The target was 3-hydroxyacyl-[acyl-carrier-protein] dehydratase from Lactobacillaceae, an enzyme of fatty acid synthesis. Its site combined a proline-rich surface of loops and helices with an exposed strand edge.

Target sequence: MTELKIDEIQKIIPHRYPMLLIDRVIDLVPGKKAEAIHCVSFSEAFVQASSDTDPVFPSPLIVEAMAQTGAVALLKTPDFAGKTAYFGGIQKAVFKGQARPGDQLLLKTELTKIRRNIGVGQGVALVNNQVIAEAELTFMIG

Starting design, an 81-residue minibinder: GISLGGVKVELDKDGNVIITFPDGKKVKIKAPLNQLVIVKLPDKTIYVFEHEDKEKNELHVYVWIEDKDGVLSMFLLIIKQ

Modelled complex:
């Protein structure tokens, strides 16, 4: 079981404020899976942009956080170290709930297929042990 | 620009995001750097976010389109500067 703090995460993925959406990696199996935490704050840019009356961490950013979690697992392999993972295209996502200020998002991403410079993963996001989002993710490695 | 699922996403010369849907309708969105822009339509919500990667000298333009059936489309345009 490998844990990463934010300074270690920043050495692996290039994302920075406000697009760095994972605070801590709490489980990492290189090339296979990662689990990460995003603490939702009222003060963060994406929550401030969402609504004046019911601020939430926006649904597409939950999927982006899953993707960053998967990128950590992907880029910790020797074959892809120092490269960049990019996301694009249509992703099937199911949203079952929302993340609000004070919530802790648990992000779990498992890499299901890696071929050449393309990775595929399955992501889930939980709040209070309840699944609030699921997505299939496609990574381009360059 | 990038096309997927009949939707085309591109930048115009002024840095606006142009989204063309399968029925030919276009949406033009101005998105300042580091600001999430949310456009709610009757049947979908569009999110746009532009971010500079100064280490790579790139402009990253994220577009998410969430329809009411739970389908999320994501487009990432990377512009070398």
């Amino acid at each position: 079981m490998t844990e990463l703090k934010i300074d270690e995460i920043q050495k692996i993925i290039p994302h920075r404020y406000p697009m760095l959406l994972i605070d801590r990696v709490i489980d990492l199996v290189p090339g296979k899976k990662a689990e990460a935490i995003h603490c939702v704050s009222f003060s963060e840019a994406f929550v401030q942009a969402s609504s004046d009356t019911d601020p939430v961490f926006p649904s597409p950013l939950i999927v982006e956080a899953m993707a960053q979690t998967g990128a950590v697992a992907l880029l910790k392999t020797p074959d892809f170290a120092g490269k960049t993972a990019y996301f694009g295209g249509i992703q099937k996502a199911v949203f079952k709930g929302q993340a609000r200020p004070g919530d802790q998002l648990l992000l779990k991403t498992e890499l299901t297929k890696i071929r050449r410079n393309i990775g595929v993963g399955q992501g889930v996001a939980l709040v209070n042990n309840q699944v609030i989002a699921e997505a299939e993710l496609t990574f381009m490695i360059g | 620009g990038i096309s997927l699922g009949g939707v085309k996403v591109e930048l115009d010369k002024d840095g606006n995001v142009i989204i063309t849907f399968p029925d030919g309708k276009k949406v033009k969105i101005k998105a300042p750097l580091n600001q999430l822009v949310i456009v709610k339509l009757p049947d979908k919500t569009i999110y746009v976010f532009e971010h500079e990667d100064k280490e790579k000298n790139e402009l990253h333009v994220y577009v998410w389109i969430e329809d009411k059936d739970g389908v999320l489309s994501m487009f990432l345009l990377i512009i070398k500067q």

Every structure and binding outcome here was predicted, with no affinity measured by experiment. All mutations were in the binder, and each candidate was compared with the baseline, the best design up to that point.

## Candidate 1

Lysine in place of Leu36, tryptophan in place of Tyr47 and isoleucine in place of Phe49 were computed to be unfavorable. The original residues had covered the target's Pro18, Met19, Phe46, Pro58 and Pro60. The mutant could not be placed reliably, leaving the cause unclear.

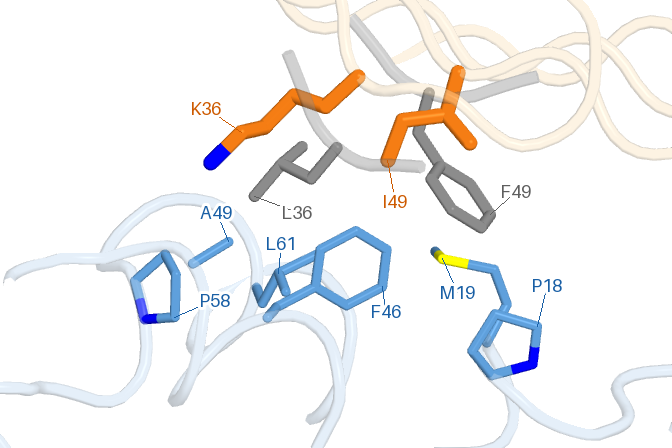
Lysine at 36 and isoleucine at 49 near target Met19, Phe46 and Pro58, with old side chains gray, new ones orange and target residues blue. Dashes in these pictures mark polar contacts in a single prediction; some don't hold up in repeat predictions, and the text doesn't count them.

## Candidate 2

Tyrosine in place of Leu36, proline in place of Gly70 and threonine in place of Val71 proved unfavorable in the computation. Tyr36 kept the target's Phe46 and Pro58 and added Ala49, while positions 70 and 71 stayed peripheral. The contacts did not explain the decline, though proline may have strained the strand.

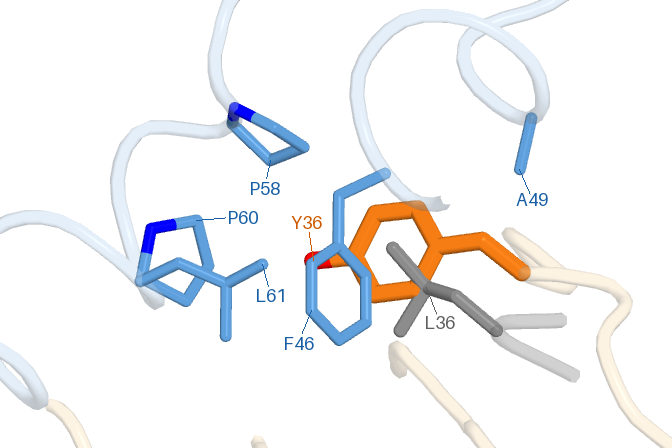
Tyrosine at 36 beside target Phe46, Ala49 and Pro58.

## Candidate 3

Alanine in place of Lys56, leucine in place of Glu66 and phenylalanine in place of Leu72 were computed as unfavorable. Ala56 lost a marginal contact, Leu66 still met target Phe95, and Phe72 additionally reached target Ala93. The binder's Met74 lost its backbone hydrogen bond to target Gly89, suggesting disturbed strand pairing.

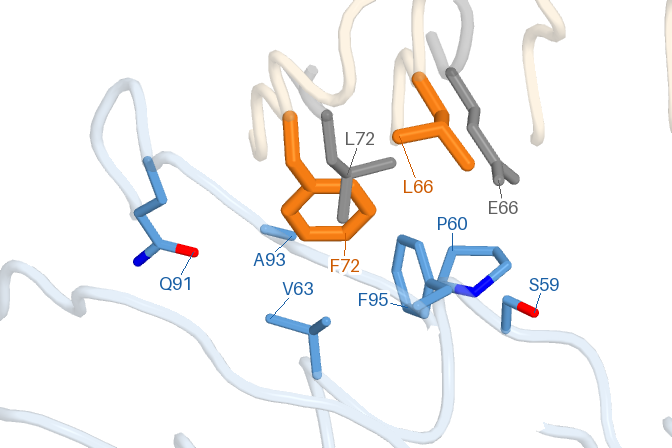
Phenylalanine at 72 and leucine at 66 near target Pro60, Ala93 and Phe95.

## Candidate 4

With tyrosine in place of both Ile38 and Trp64, and valine in place of Ile78, the computed effect was unfavorable. Tyr38 remained marginal, and Tyr64 retained the target's Pro60 and Leu61. The shorter Val78 no longer reached target Tyr86, a possible cost.

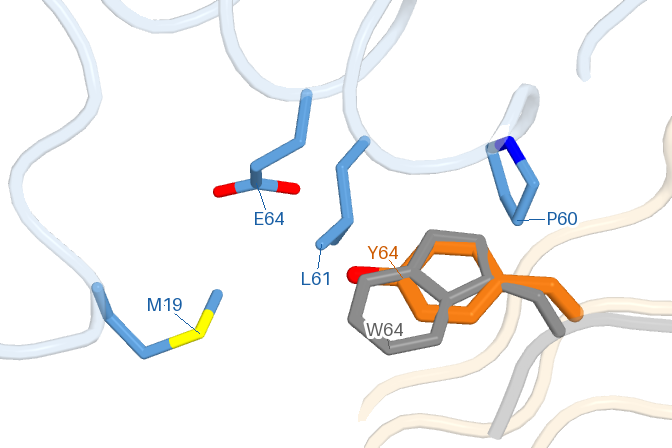
Tyrosine at 64 beside target Pro60 and Leu61.

## Candidate 5

Valine in place of Phe49, phenylalanine in place of Trp64 and arginine in place of Met74 were computed to be favorable, and became the baseline.

Met74 had rested against target Phe87 and shared a backbone hydrogen bond with Gly89. Arg74 gave up that bond but formed a salt bridge with target Glu64, hydrogen-bonded to the Phe87 backbone and lay against Phe87 and Ile90. Arginine plausibly suited this spot because its long stem can cover nonpolar groups while its tip pairs with an acid.

Phe64 kept the target's Pro60 and Leu61 and added Glu64. Val49 kept Met19 and Phe46, leaving Pro18 to the binder's Asn34 and His51. These gains apparently outweighed lost strand-edge contacts from the binder's Leu4 and Leu72, though no mutation could be credited alone.

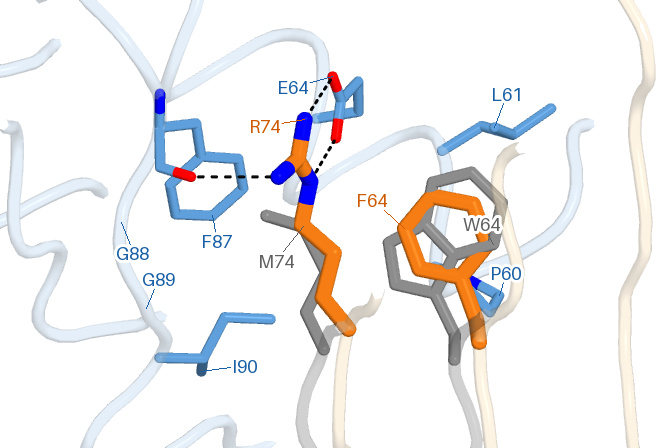
Arginine at 74 and phenylalanine at 64 near target Pro60, Glu64 and Phe87.

## Candidate 6

Serine in place of Tyr47 and aspartate in place of Glu66 came out strongly unfavorable in the computation. The tyrosine had covered the target's Pro58 and Pro60, whereas serine only grazed Pro60, and neighboring binder leucines also lost contacts. Position 66 was marginal before and after, so the missing ring seemed the likelier cause.

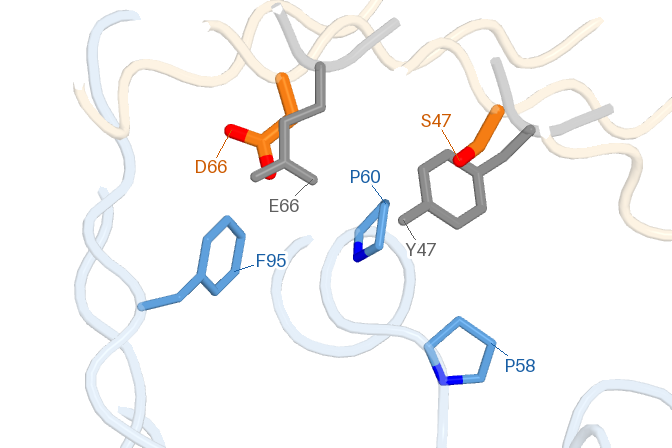
Serine at 47 and aspartate at 66 near target Pro58, Pro60 and Phe95.

## Candidate 7

Proline in place of Gln35, valine in place of Glu50 and threonine in place of Ile65 were computed to be unfavorable. None of these positions had held a steady contact, and only Pro35 gained any, with the target's Ala45 and Phe46. Its binder neighbor Asn34 left target Pro18, perhaps because proline reshaped the loop.

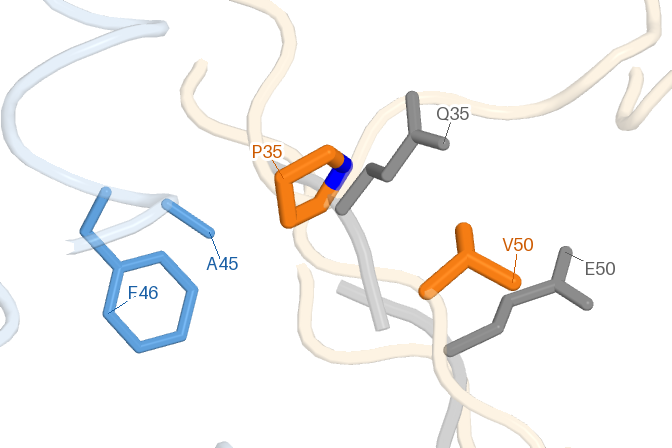
Proline at 35 and valine at 50, with target Ala45 and Phe46.

## Candidate 8

Alanine in place of His51 and isoleucine in place of Leu72 gave a favorable computed result and were carried forward. Ala51 kept target Pro18 but released Met19. Ile72 touched less than leucine had, retaining the target's Pro60, Val63 and Phe95, yet restored a backbone hydrogen bond to Gln91. Isoleucine's preference for strands may have helped. Elsewhere, the binder's Asn34 reached target Tyr17, and its Glu66 hydrogen-bonded to target Ser59.

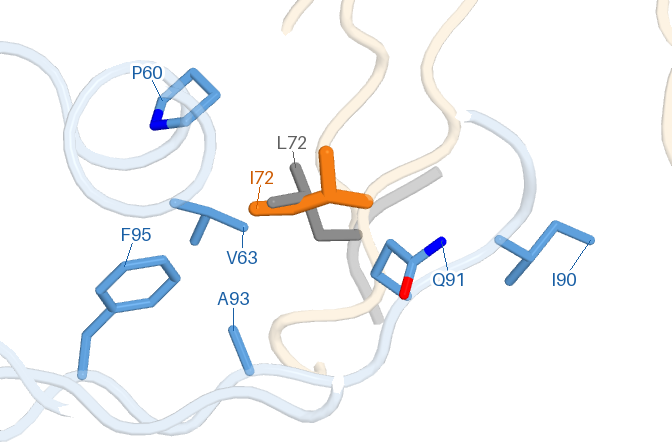
Isoleucine at 72 among target Pro60, Val63, Gln91 and Phe95.

## Candidate 9

Leucine in place of Glu66 and phenylalanine in place of Ile72 were computed to be about neutral, and the baseline stood. Hydrogen bonds to the target's Ser59 and Gln91 disappeared, while Leu66 took over Phe95 and Phe72 reached Ile90. Added nonpolar contact may have offset the polar losses.

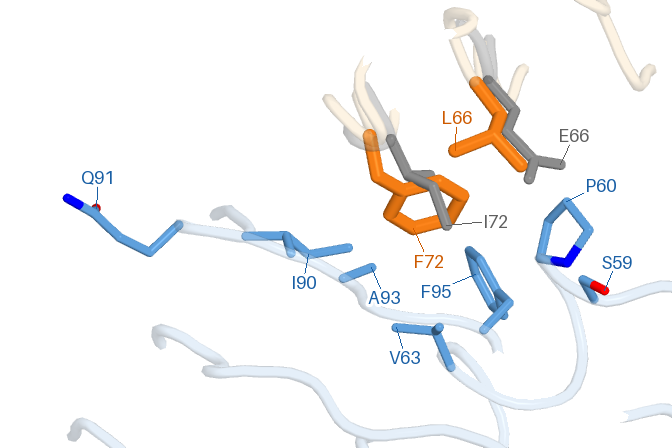
Phenylalanine at 72 and leucine at 66 near target Ser59, Ile90 and Phe95.

## Candidate 10

For phenylalanine in place of Val49, leucine in place of Ile72 and methionine in place of Ser73, the computed outcome was markedly unfavorable. Leu72 lost target Phe95 and the Gln91 bond, and Met73 made no lasting contact. Phe49 regained target Pro18 while the binder's Asn34 lost both Tyr17 and Pro18, hinting at crowding.

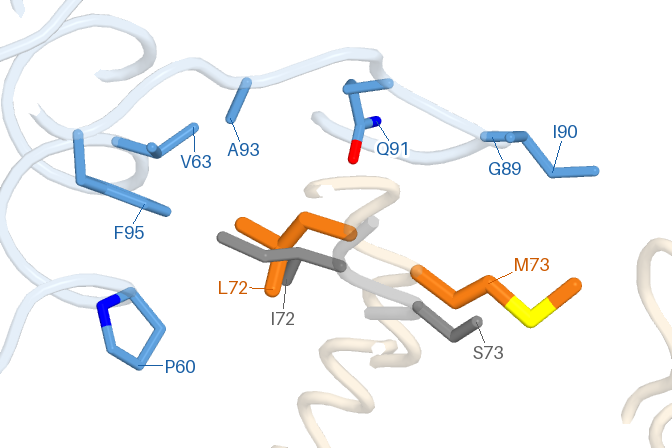
Leucine at 72 and methionine at 73 near target Pro60, Val63 and Ile90.

## Candidate 11

Leucine in place of Tyr47, tyrosine in place of Glu55 and threonine in place of Ile72 were computed to be highly unfavorable. No trustworthy binding arrangement emerged. The mutations removed the ring over the target's Pro58 and Pro60, the charge paired with Arg16, and nonpolar bulk beside Val63 and Phe95. Any of these could have mattered.

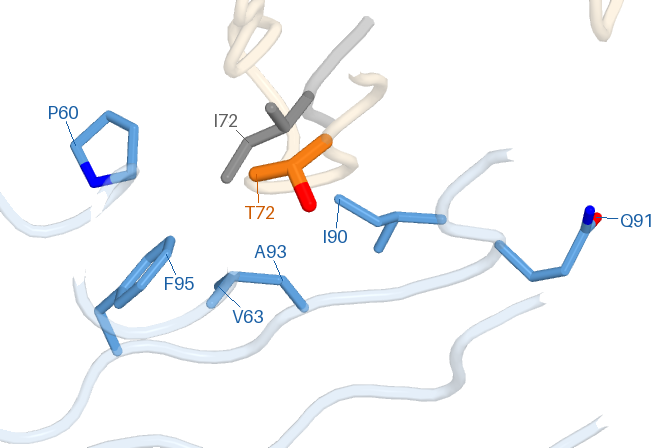
Threonine at 72 near target Pro60, Val63 and Phe95.

## Candidate 12

Leucine in place of Tyr47, aspartate in place of Glu52 and isoleucine in place of Phe64 were unfavorable by computation. Leu47 still covered the target's Pro58 and Pro60 and added Leu61, while Asp52 stayed peripheral. Ile64 only brushed the target's Met19, Pro60 and Leu61, where phenylalanine had sat closely, suggesting that this position needed a ring's reach.

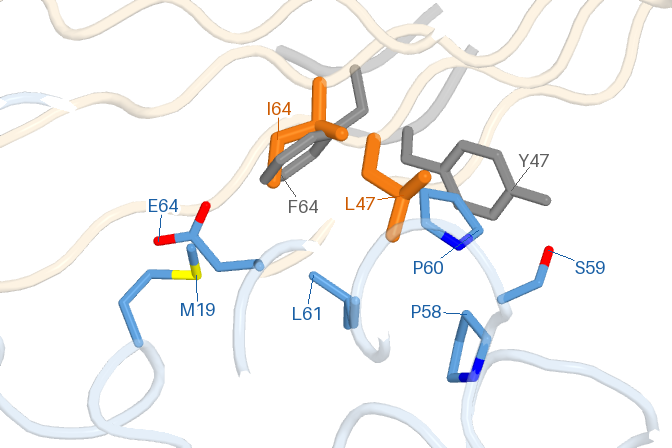
Leucine at 47 and isoleucine at 64 near target Met19, Pro60 and Leu61.

## Candidate 13

Proline in place of Val49, asparagine in place of Glu52 and threonine in place of Val71 had an unfavorable computed effect. All kept their target partners, but the binder's Asn34 left target Tyr17 and Pro18, and its Leu36 left Pro58. Proline lacks a backbone hydrogen-bond donor and may have distorted the sheet.

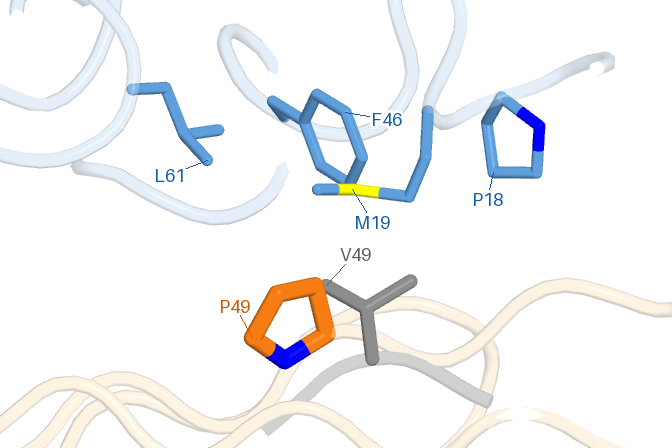
Proline at 49 beside target Met19 and Phe46.

## Candidate 14

Aspartate in place of Asn34, arginine in place of Glu52 and alanine in place of Ile72 were computed to be strongly unfavorable. Asp34 lost the target's Tyr17 and Pro18, and Arg52 found no partner. Ala72 lost the Gln91 bond and seemed too small to cover the target's Pro60, Val63 and Phe95.

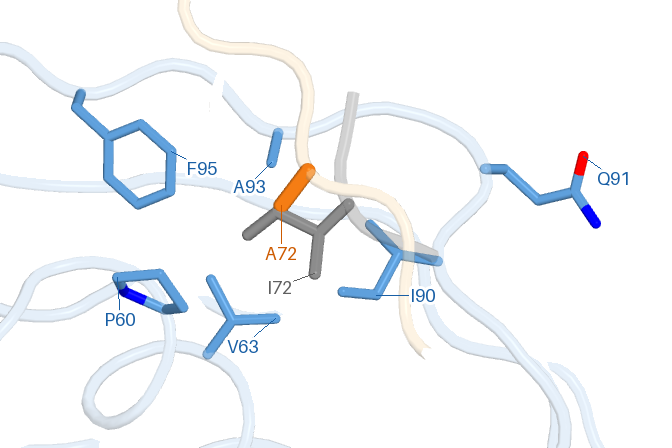
Alanine at 72 near target Pro60, Val63 and Phe95.

## Candidate 15

With methionine in place of Val49 and tyrosine in place of both Glu55 and Ile72, the computed result was sharply unfavorable. Met49 added target Pro18, but Tyr55 forfeited the salt bridge with Arg16, and Tyr72 lost Val63 and the Gln91 bond. Since phenylalanine at 72 had been tolerated in candidate 9, ring size alone was an unlikely explanation.

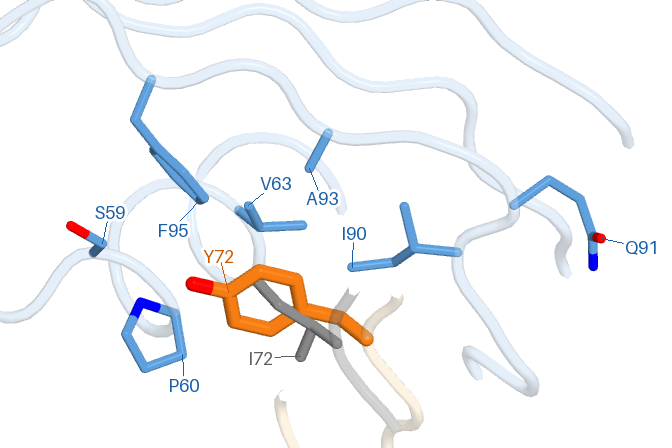
Tyrosine at 72 near target Pro60, Ala93 and Phe95.

## Candidate 16

Lysine in place of Leu36, phenylalanine in place of Tyr62 and lysine in place of Glu66 were computed to be very unfavorable. The old residues had met the target's Phe46, Ala49, Pro58, Met19 and Ser59; the mutant's placement was uncertain. Candidate 1 had shared both Lys36 and this uncertainty, suggesting that charge suited that nonpolar patch poorly.

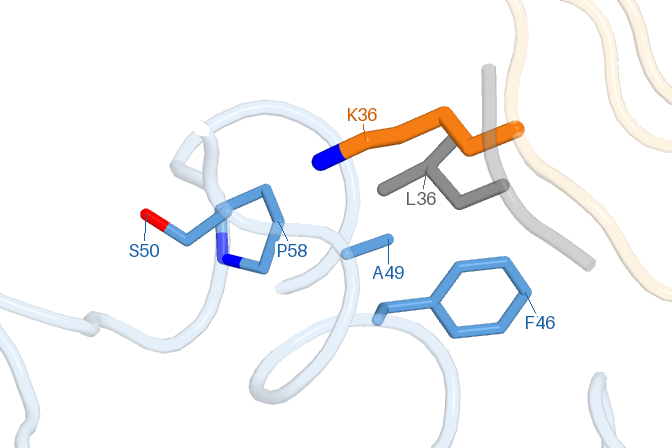
Lysine at 36 near target Phe46, Ala49 and Pro58.

## Candidate 17

Lysine in place of Leu4, aspartate in place of Lys8 and asparagine in place of Asp53 were computed to be favorable and were kept. Lys4 gave up the target's Gly89 and Ile90 and only grazed Gly88, while position 8 remained without a partner. Asn53 turned a faint contact with target Pro14 into a hydrogen bond to its backbone. An amide can donate to a carbonyl where a carboxylate cannot, a plausible but unisolated source of the gain.

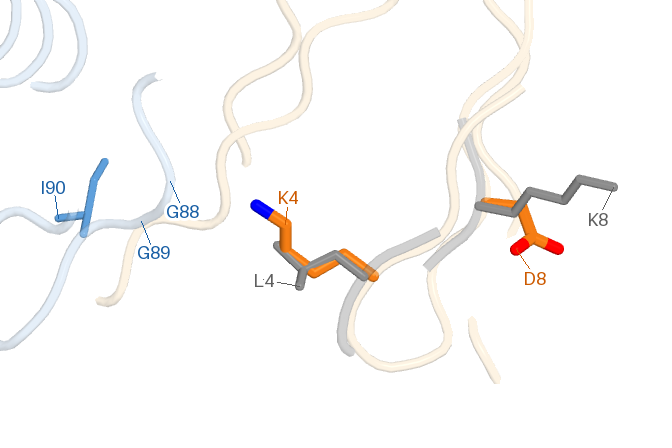
Lysine at 4 and aspartate at 8, with target Gly88, Gly89 and Ile90.

## What the predictions favored

Candidate 17, which also carried the mutations of candidates 5 and 8, was the best design overall. It was computed to be far more favorable than the start, with a confidently modelled interface.

Final sequence: GISKGGVDVELDKDGNVIITFPDGKKVKIKAPLNQLVIVKLPDKTIYVVEAENKEKNELHVYVFIEDKDGVISRFLLIIKQ

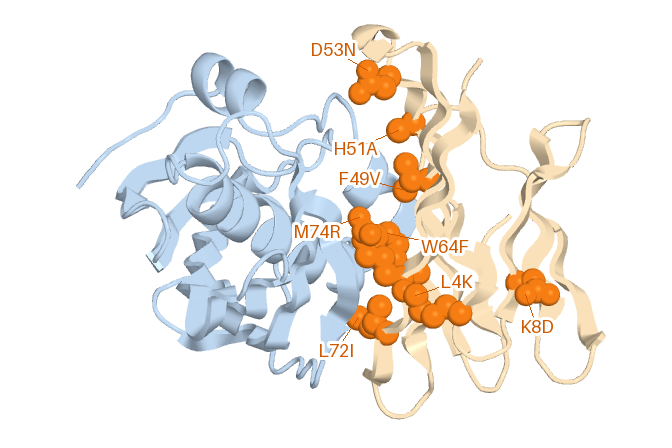
The final complex, with the target pale blue, the binder pale orange and side chains differing from the start as orange spheres.

The predictions favored a nonpolar center. The binder's Tyr47 and Phe64 laid rings over the target's Pro58, Pro60 and Leu61. Its Leu36, compact Val49 and Ala51, and Tyr62 covered the target's Pro18, Met19 and Phe46, while Ile72 filled the space beside target Pro60, Ile90 and Phe95.

Around that center, they favored matched polar groups: binder Arg74 with target Glu64, binder Glu55 with target Arg16, and hydrogen bonds from binder Asn53 and Glu66 to target Pro14 and Ser59, respectively. The binder's neutral Asn34 rested against target Tyr17 and Pro18.

They disfavored designs with charge at binder position 34 or 36, a small side chain at 47, loss of the ring at 64 or the acid at 55, a small or hydroxyl-bearing residue at 72, or proline in the contacting strands. Because mutations always came in groups, each of these preferences remained an inference.